User: What is the target, and where does the binder sit?

Reply: It is the cell division protein BolA from Gammaproteobacteria. The site spans β-strands and neighbouring helices and loops. All structures and binding effects here are computed, not measured.

User: The target sequence is: MNKPEIAPIDHADITQRIVEQLPGAEVDVEGEDCNATVTVISDRFEGLASVKRQQMVLAGFADVLASGRLHALSVKPYTLAEWNERHTNLVQISL

The starting antibody Fv is: VH: EVQLVQSGAEVKKPGSSVKVSCKASGGSSIDLSISWVRQAPGQGLEWMGGYDDLFDTTNYAQKFQGRVTITADESTSTAYMELSSLRSEDTAVYYCARQKDVVFSGDFRIQWLIDYWGQGTLVTVSS VL: DIQMTQSPSSLSASVGDRVTITCRASQSISRALNWYQQKPGKAPKLLIYDASYLQSGVPSRFSGSGSGTDFTLTISSLQPEDFATYYCQQLYSLPLTFGQGTKLEIK

Backbone model:
């Protein structure tokens, strides 16, 4: 009975919060219930260390992390170039 | 679903080195962050070190500093752990496991969650 | 390094029993504590993360509690597939460290 009375934040709200922080970002949201992993692609990350990039995204979630509407958040922040390089190097079969 | 597939069992002589591979596949994420954990026969789990793909950093437990090298090849989605100067007490099952940076509710700290494990690689060191 | 001490080292129990395993950290680790189950010849499997949250696919008979230095894993009604070794693991700071394990045996 982990959080039966807390409504999970929905994926659309997660995406909206990120785009509000980082206009033009591409966002992929994974996860169930109160847990989320977000992949965020934005050239605003250029030149920034990963910790700073994660903090930029996390800033938009302070209230929902405090309330428990979002229990766990993992942020994978990339520039478009970094994403393209890593996507090419990680072979996956997709439709 | 993330899957981690490790290289096969090895038998090594004292003083030699072993390099264990761990190939990641599946899932929609392309992050190759991997921890290495070993387990000697009949004993518990011991973290050796890990590679954090997001920070491009490698961390080693002090006990293994100088003998272990952890690397990753993003082009093949494969992580490696090499242990040198092998001794009989290095006989163990070596596991790779996915390491995920996570922030939990009520805590501002980025933490390292180990959630999915490879099948393990038995390394036997005998004279 | 943060030392993790589990109690008991082993115990015997019957199907249907309520089982409690404890884990103590050498310093406060807040809620940064995972529980793993390991069956013979298999890799460990994450059961509980952040002290009390069940990993997806884990039966609800498993629960975790605690914060600071004292943590508990509880199995409310033991099933035949629950006979295994259980490990706690702190993720508060590097190096990551595990408890020594608790072997749960039939009878």
């Amino acid at each position: 009975m982990n959080k039966p009375e807390i409504a999970p934040i929905d994926h659309a709200d997660i995406t909206q919060r990120i785009v509000e922080q980082l206009p033009g970002a591409e966002v992929d949201v994974e996860g169930e219930d109160c847990n989320a992993t977000v992949t965020v692609i934005s050239d605003r990350f250029e030149g920034l260390a990963s910790v700073k990039r994660q903090q930029m995204v996390l800033a938009g979630f302070a209230d929902v992390l405090a309330s428990g509407r979002l229990h766990a958040l993992s942020v994978k922040p990339y520039t478009l170039a970094e994403w393209n390089e890593r996507h090419t190097n990680l072979v996956q079969i997709s439709l | 679903e993330v899957q981690l597939v490790q290289s096969g069992a090895e038998v090594k002589k004292p003083g030699s080195s072993v390099k264990v591979s761990c190939k990641a596949s599946g899932g929609s994420s392309i992050d190759l962050s991997i921890s290495w954990v070993r387990q000697a026969p009949g004993q518990g789990l011991e973290w050796m070190g890990g590679y954090d793909d997001l920070f491009d950093t490698t961390n080693y437990a002090q006990k293994f500093q100088g003998r272990v090298t952890i690397t990753a090849d993003e082009s093949t989605s494969t992580a490696y752990m090499e242990l040198s100067s092998l001794r009989s007490e290095d006989t163990a099952v070596y596991y790779c496991a996915r390491q995920k940076d996570v922030v939990f509710s009520g805590d501002f700290r980025i933490q390292w969650l180990i959630d999915y494990w490879g099948q393990g690689t038995l390394v036997t060191v005998s004279s | 390094d943060i030392q993790m001490t589990q109690s008991p080292s082993s115990l015997s129990a019957s199907v249907g029993d309520r089982v409690t395993i404890t884990c103590r950290a050498s310093q406060s680790i807040s809620r940064a504590l995972n529980w793993y189950q390991q069956k013979p010849g298999k890799a460990p499997k994450l059961l509980i993360y952040d002290a009390s949250y069940l990993q997806s696919g884990v039966p609800s008979r498993f629960s975790g509690s605690g914060s600071g230095t004292d943590f508990t894993l509880t199995i409310s009604s033991l099933q035949p597939e629950d006979f295994a070794t259980y490990y706690c693991q702190q993720l508060y700071s590097l190096p990551l460290t595990f408890g020594q394990g608790t072997k749960l045996e039939i009878k």

Numbering is sequential along each chain. Binder residues carry VH or VL, and unlabelled ones are BolA's. What does VH Ser28Thr do in CDR-H1?

Reply: The serine hydrogen-bonds to Glu30. By the model, the variant is about as likely to bind as the start. Threonine only grazes Glu30 and Lys76, so that bond seems dispensable.

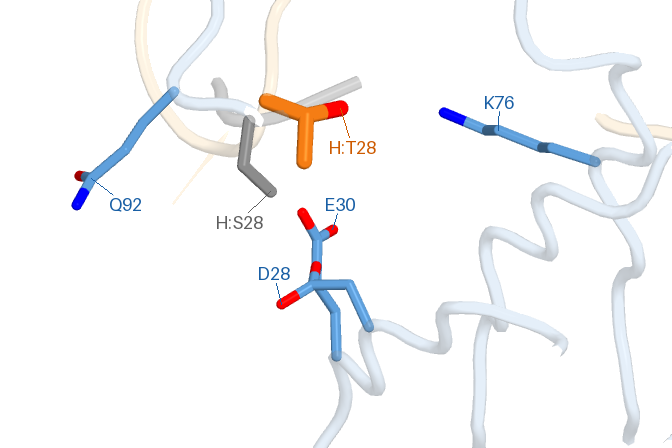
VH Ser28Thr near Glu30 and Lys76, with the old side chain gray, the new one orange and target residues blue. These views use one predicted model apiece and draw its polar contacts as dashes; a bond that most other predictions lack is treated as absent in the text.

User: What about VH Asp31Tyr, in the same loop?

Reply: The aspartate rests against Lys76. The model makes this variant less likely to bind. It cannot be placed with confidence, so its contacts are unknown, but a bulky neutral ring may suit the positive lysine less well than a small acid does.

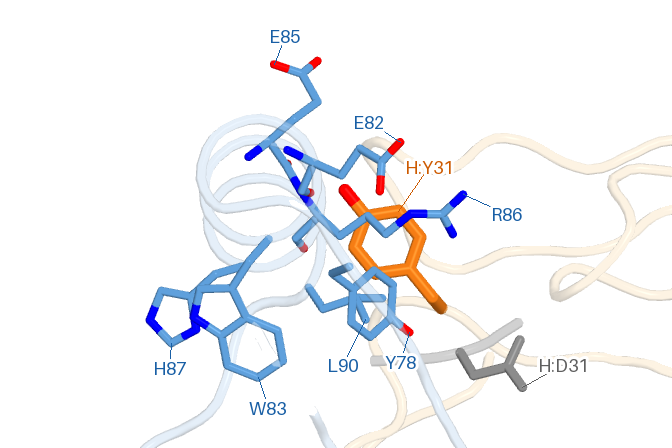
VH Asp31Tyr laid onto the earlier design's pose, near Tyr78, Trp83 and Arg86.

User: And VH Phe55Val in CDR-H2?

Reply: The ring lies against Ser50 and Val51. The predicted chance of binding holds steady. Valine hardly reaches either residue, while VH Ile30 picks up Tyr78. The ring's packing apparently adds little.

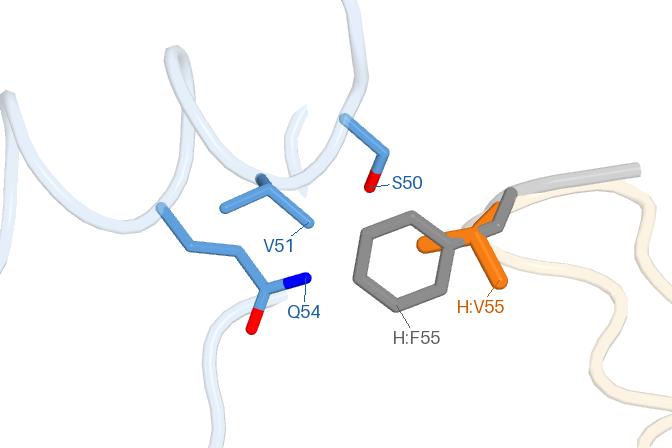
VH Phe55Val beside Ser50, Val51 and Gln54.

User: How does VL Ser52Asn fare?

Reply: This CDR-L2 serine has no lasting contact with BolA. Binding is no more or less likely in the model. Asparagine makes no steady contact either, which probably explains it.

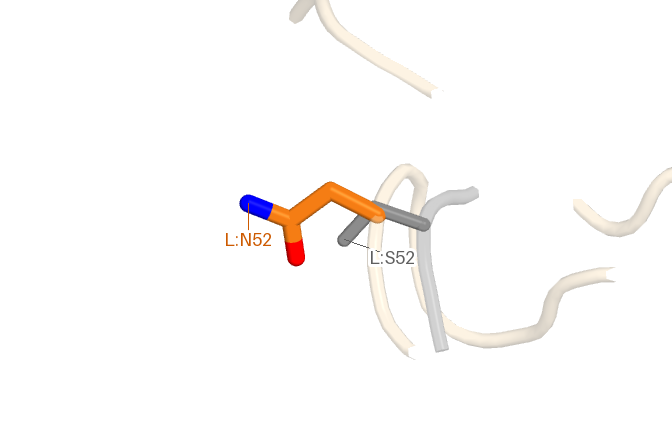
VL Ser52Asn, with no target residue close enough to draw.

User: What happens with VH Ser29Asp?

Reply: In CDR-H1, the serine touches Lys76 and hydrogen-bonds to it. The model rates binding about equally likely. Aspartate forms a salt bridge with Lys76, and VH Asp101 gains a hydrogen bond to Gln54. Exchanging one polar link for another may yield little once the cost of shedding water is paid.

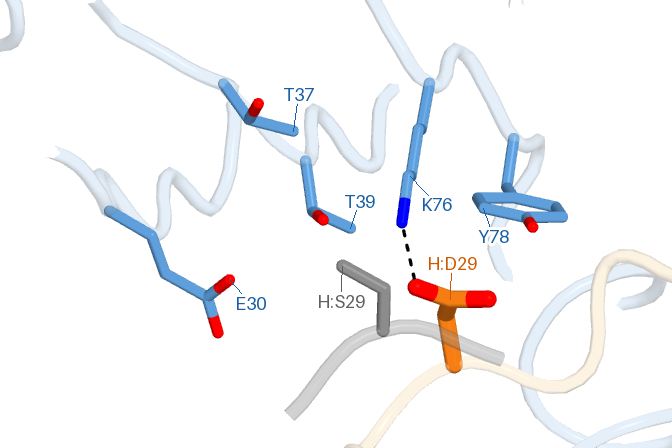
VH Ser29Asp near Lys76, Glu30 and Tyr78.

User: And VH Gly106Leu in CDR-H3?

Reply: The glycine just brushes Leu65. The modelled likelihood of binding stays level, so the start remains the best design so far. Leucine finds no steady partner, suggesting that its bulk misses the target, although VH Ile30 again reaches Tyr78.

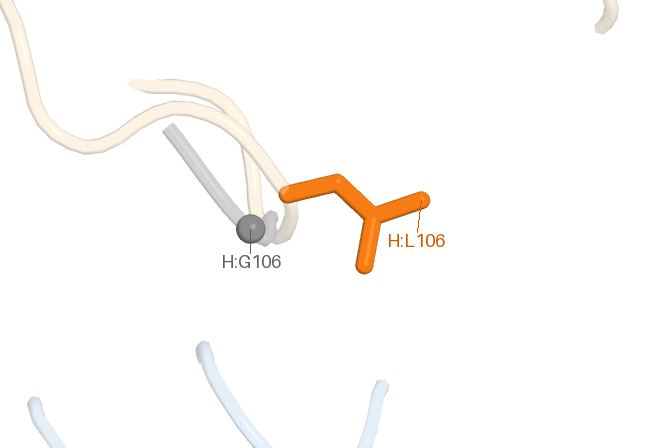
VH Gly106Leu, with no target residue in drawing range.

User: What does VH Phe108Pro do in that loop?

Reply: The phenylalanine has no stable contact with BolA. By the model, the variant is far more likely to bind, and it becomes the best design so far. Proline has no stable contact either. VH Asp101 gains the bond to Gln54, but that also appeared with VH Ser29Asp without benefit, so contacts do not explain the gain. Proline restricts the backbone and may hold CDR-H3 in a suitable shape.

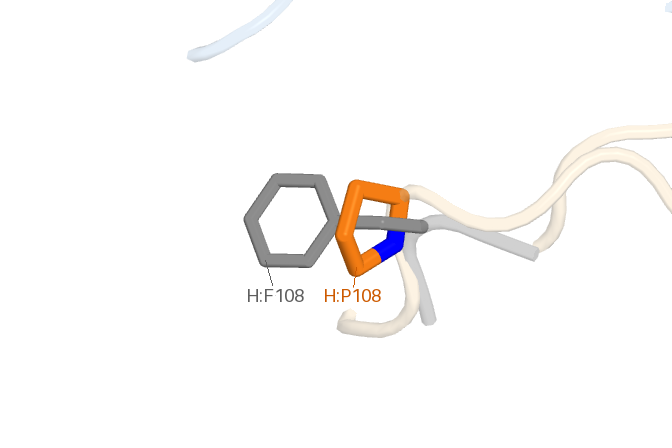
VH Phe108Pro, with no target residue near enough to show.

User: With VH Pro108 carried forward, what does VH Ser28Thr do?

Reply: The serine still hydrogen-bonds to Glu30. Predicted binding is about as likely as for the best design so far. Threonine has no lasting contact, and VH Ile30 adds Tyr78. The Glu30 bond looks optional in both backgrounds.

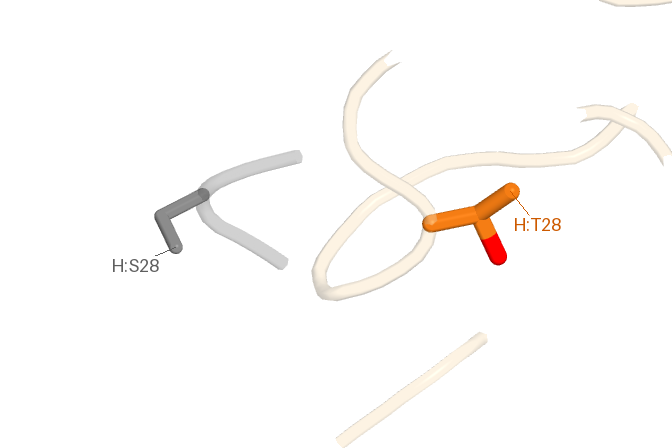
VH Ser28Thr, with the old binder laid onto the new pose and no target residue close enough to draw.

User: What about VH Phe104Ala?

Reply: This CDR-H3 ring sits against His71 and Ala72. The substitution leaves the design less likely to bind, by the model. Alanine keeps only Ala72. VH Lys100 loses Ser74, and the hydrogen bonds from VH Asp101 to Gln54 and VH Ser105 to the Leu65 backbone disappear. VH Asp31 gains a salt bridge to Lys76, and VL Tyr49 gains contacts with Asn35 and His71, without making up the difference. The ring probably helps seat the whole loop.

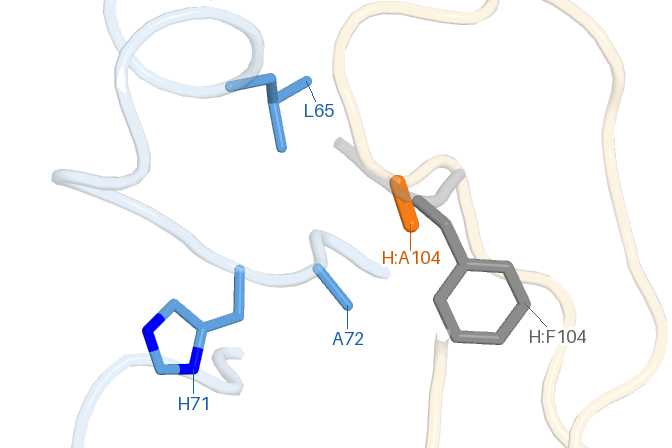
VH Phe104Ala beside Leu65, His71 and Ala72.

User: And VL Tyr49Val, in the framework?

Reply: The tyrosine hydrogen-bonds to Asn35. The model sees no real change in the chance of binding. Valine has no hydroxyl and makes no steady contact, so this bond seems to contribute little.

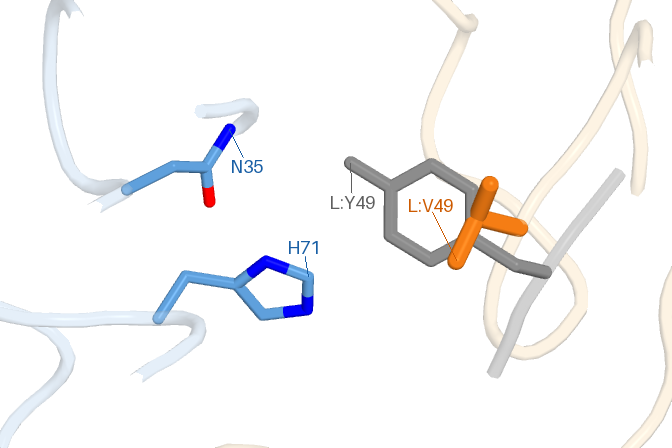
VL Tyr49Val near Asn35 and His71.

User: What comes of VH Leu54Asp?

Reply: In the best design so far, this CDR-H2 leucine nestles against Lys76, Pro77 and Tyr78. Binding stays about as likely in the model. Aspartate only skims Ser50, Gln54 and Val75, while VH Ile30 gains Tyr78. The leucine's packing appears expendable.

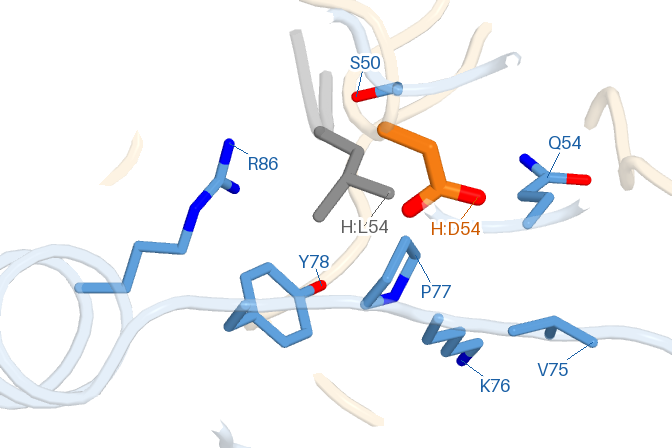
VH Leu54Asp near Ser50, Gln54, Lys76, Pro77 and Tyr78.

User: And VH Leu54Asn?

Reply: This replaces the same leucine on Lys76, Pro77 and Tyr78. The predicted odds of binding again hardly move. Asparagine lightly touches Ser50, Val75 and Tyr78. The position seems to accept hydrophobic, acidic and neutral polar side chains alike.

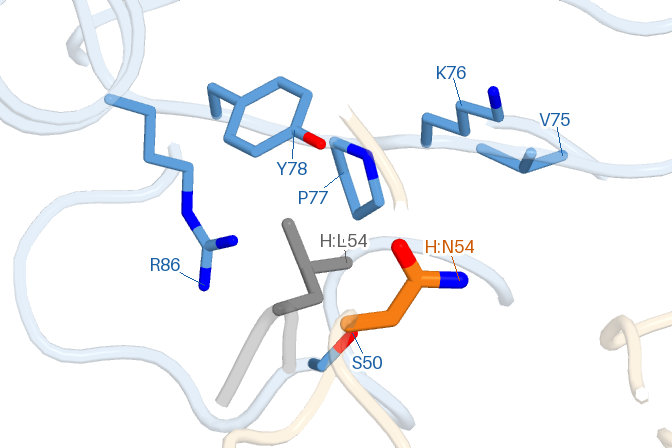
VH Leu54Asn near Ser50, Val75 and Tyr78.

User: How does VH Phe104Ile fare?

Reply: The starting point is again the ring on His71 and Ala72. This variant is far less likely to bind, by the model. Isoleucine scarcely meets either residue, and VH Lys100 loses Ser74, though VH Leu54 gains a backbone hydrogen bond to Arg86. Since alanine also falls short, a flat ring probably matters more than hydrophobicity alone. Isoleucine's branching next to the backbone may additionally disturb the fit.

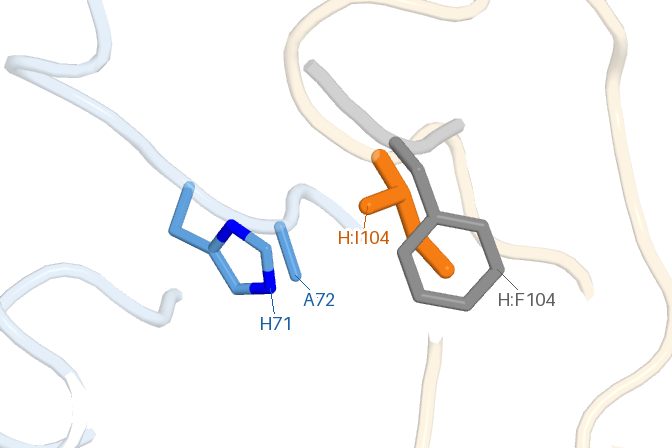
VH Phe104Ile beside His71 and Ala72.

User: What about VH Arg109Thr?

Reply: This CDR-H3 arginine has no steady partner on BolA. The model finds the variant less likely to bind. Threonine has no partner either, so contacts leave the result unexplained. Arginine may support the loop's shape or offer a useful charge.

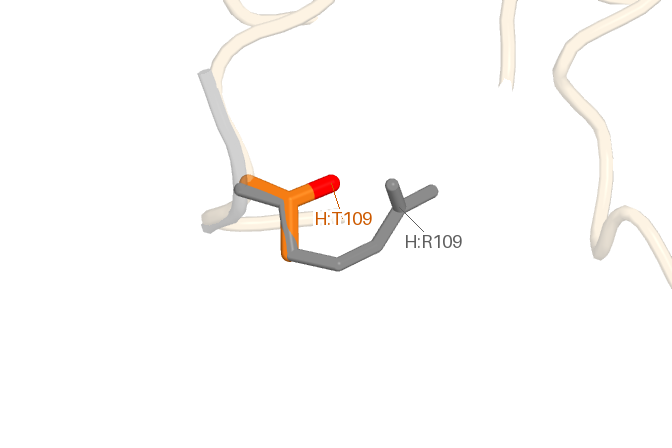
VH Arg109Thr, with no target residue within drawing distance.

User: And VH Phe55Asn?

Reply: The ring now lies against Ala49, Ser50 and Arg53. Binding becomes more likely in the model, making this the best design so far. Asparagine hydrogen-bonds to the Ser50 backbone. Valine made no difference in the earlier background, so the gain plausibly comes from that polar bond rather than from simply removing the ring.

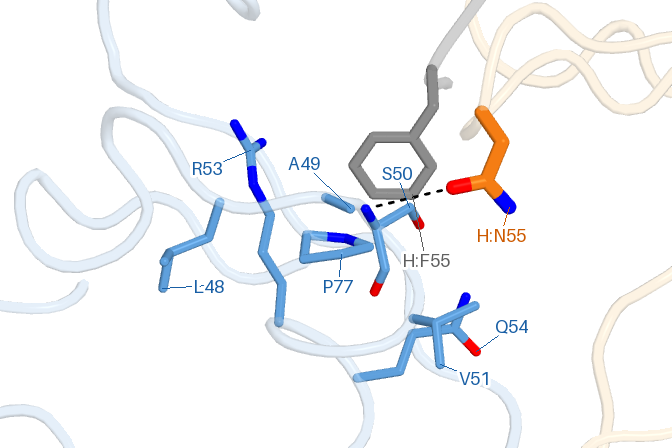
VH Phe55Asn near Ala49, Ser50 and Arg53.

User: Keeping VH Asn55 and VH Pro108, what does VL Asp50Glu do?

Reply: This CDR-L2 aspartate touched His71 at the start but has no steady contact now. By the model, the variant is about equally likely to bind, and it is not kept. Glutamate also finds no lasting partner, so its extra reach seems unused.

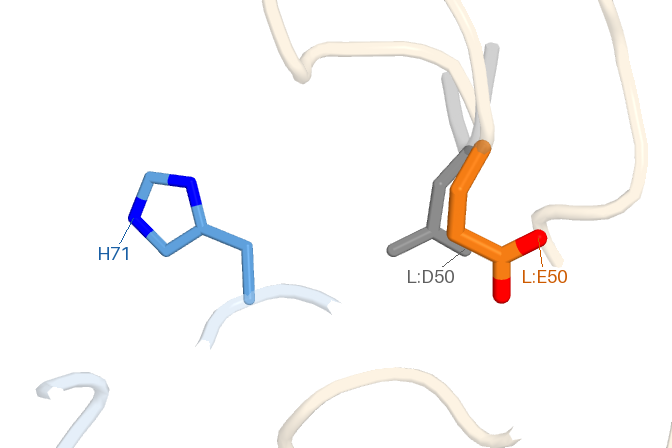
VL Asp50Glu near His71.

User: Which design is best overall?

Reply: The one combining VH Phe108Pro and VH Phe55Asn. It is predicted to be far more likely to bind than the start, with moderate confidence in its interface.

Its sequence is: VH: EVQLVQSGAEVKKPGSSVKVSCKASGGSSIDLSISWVRQAPGQGLEWMGGYDDLNDTTNYAQKFQGRVTITADESTSTAYMELSSLRSEDTAVYYCARQKDVVFSGDPRIQWLIDYWGQGTLVTVSS VL: DIQMTQSPSSLSASVGDRVTITCRASQSISRALNWYQQKPGKAPKLLIYDASYLQSGVPSRFSGSGSGTDFTLTISSLQPEDFATYYCQQLYSLPLTFGQGTKLEIK

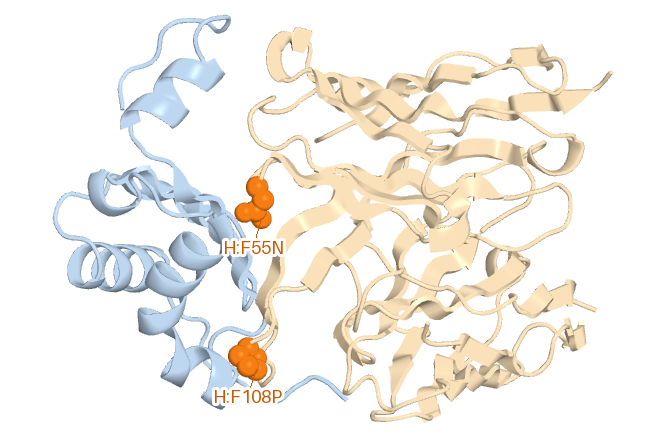
The final complex, with BolA pale blue, the binder pale orange and side chains that differ from the start as orange spheres.

User: What does this target want from a binder?

Reply: The predictions favor a CDR-H3 laid along BolA's strand, with backbone hydrogen bonds from VH Val103 to Leu73, VH Ser105 to His71 and VH Asp101 to Ser74. VH Val103 also covers Leu58, and hydrophobic VH Ile30 sits among Tyr78, Trp83, Arg86 and His87, though no trial varies these positions.

Among those varied, the model prefers an aromatic ring at VH 104 by Ala72, a small polar amide at VH 55 by Ser50, and proline at VH 108 with arginine beside it. It also favors keeping the acid at VH 31, which pairs with Lys76, as VH Asp53 does with Arg86.

The substitutions tried at VH 28, 29, 54 and 106 and at VL 49, 50 and 52 make little difference. The predictions argue against alanine and especially isoleucine at VH 104, tyrosine at VH 31 and threonine at VH 109, and against assuming that a loop residue without target contacts is free to change.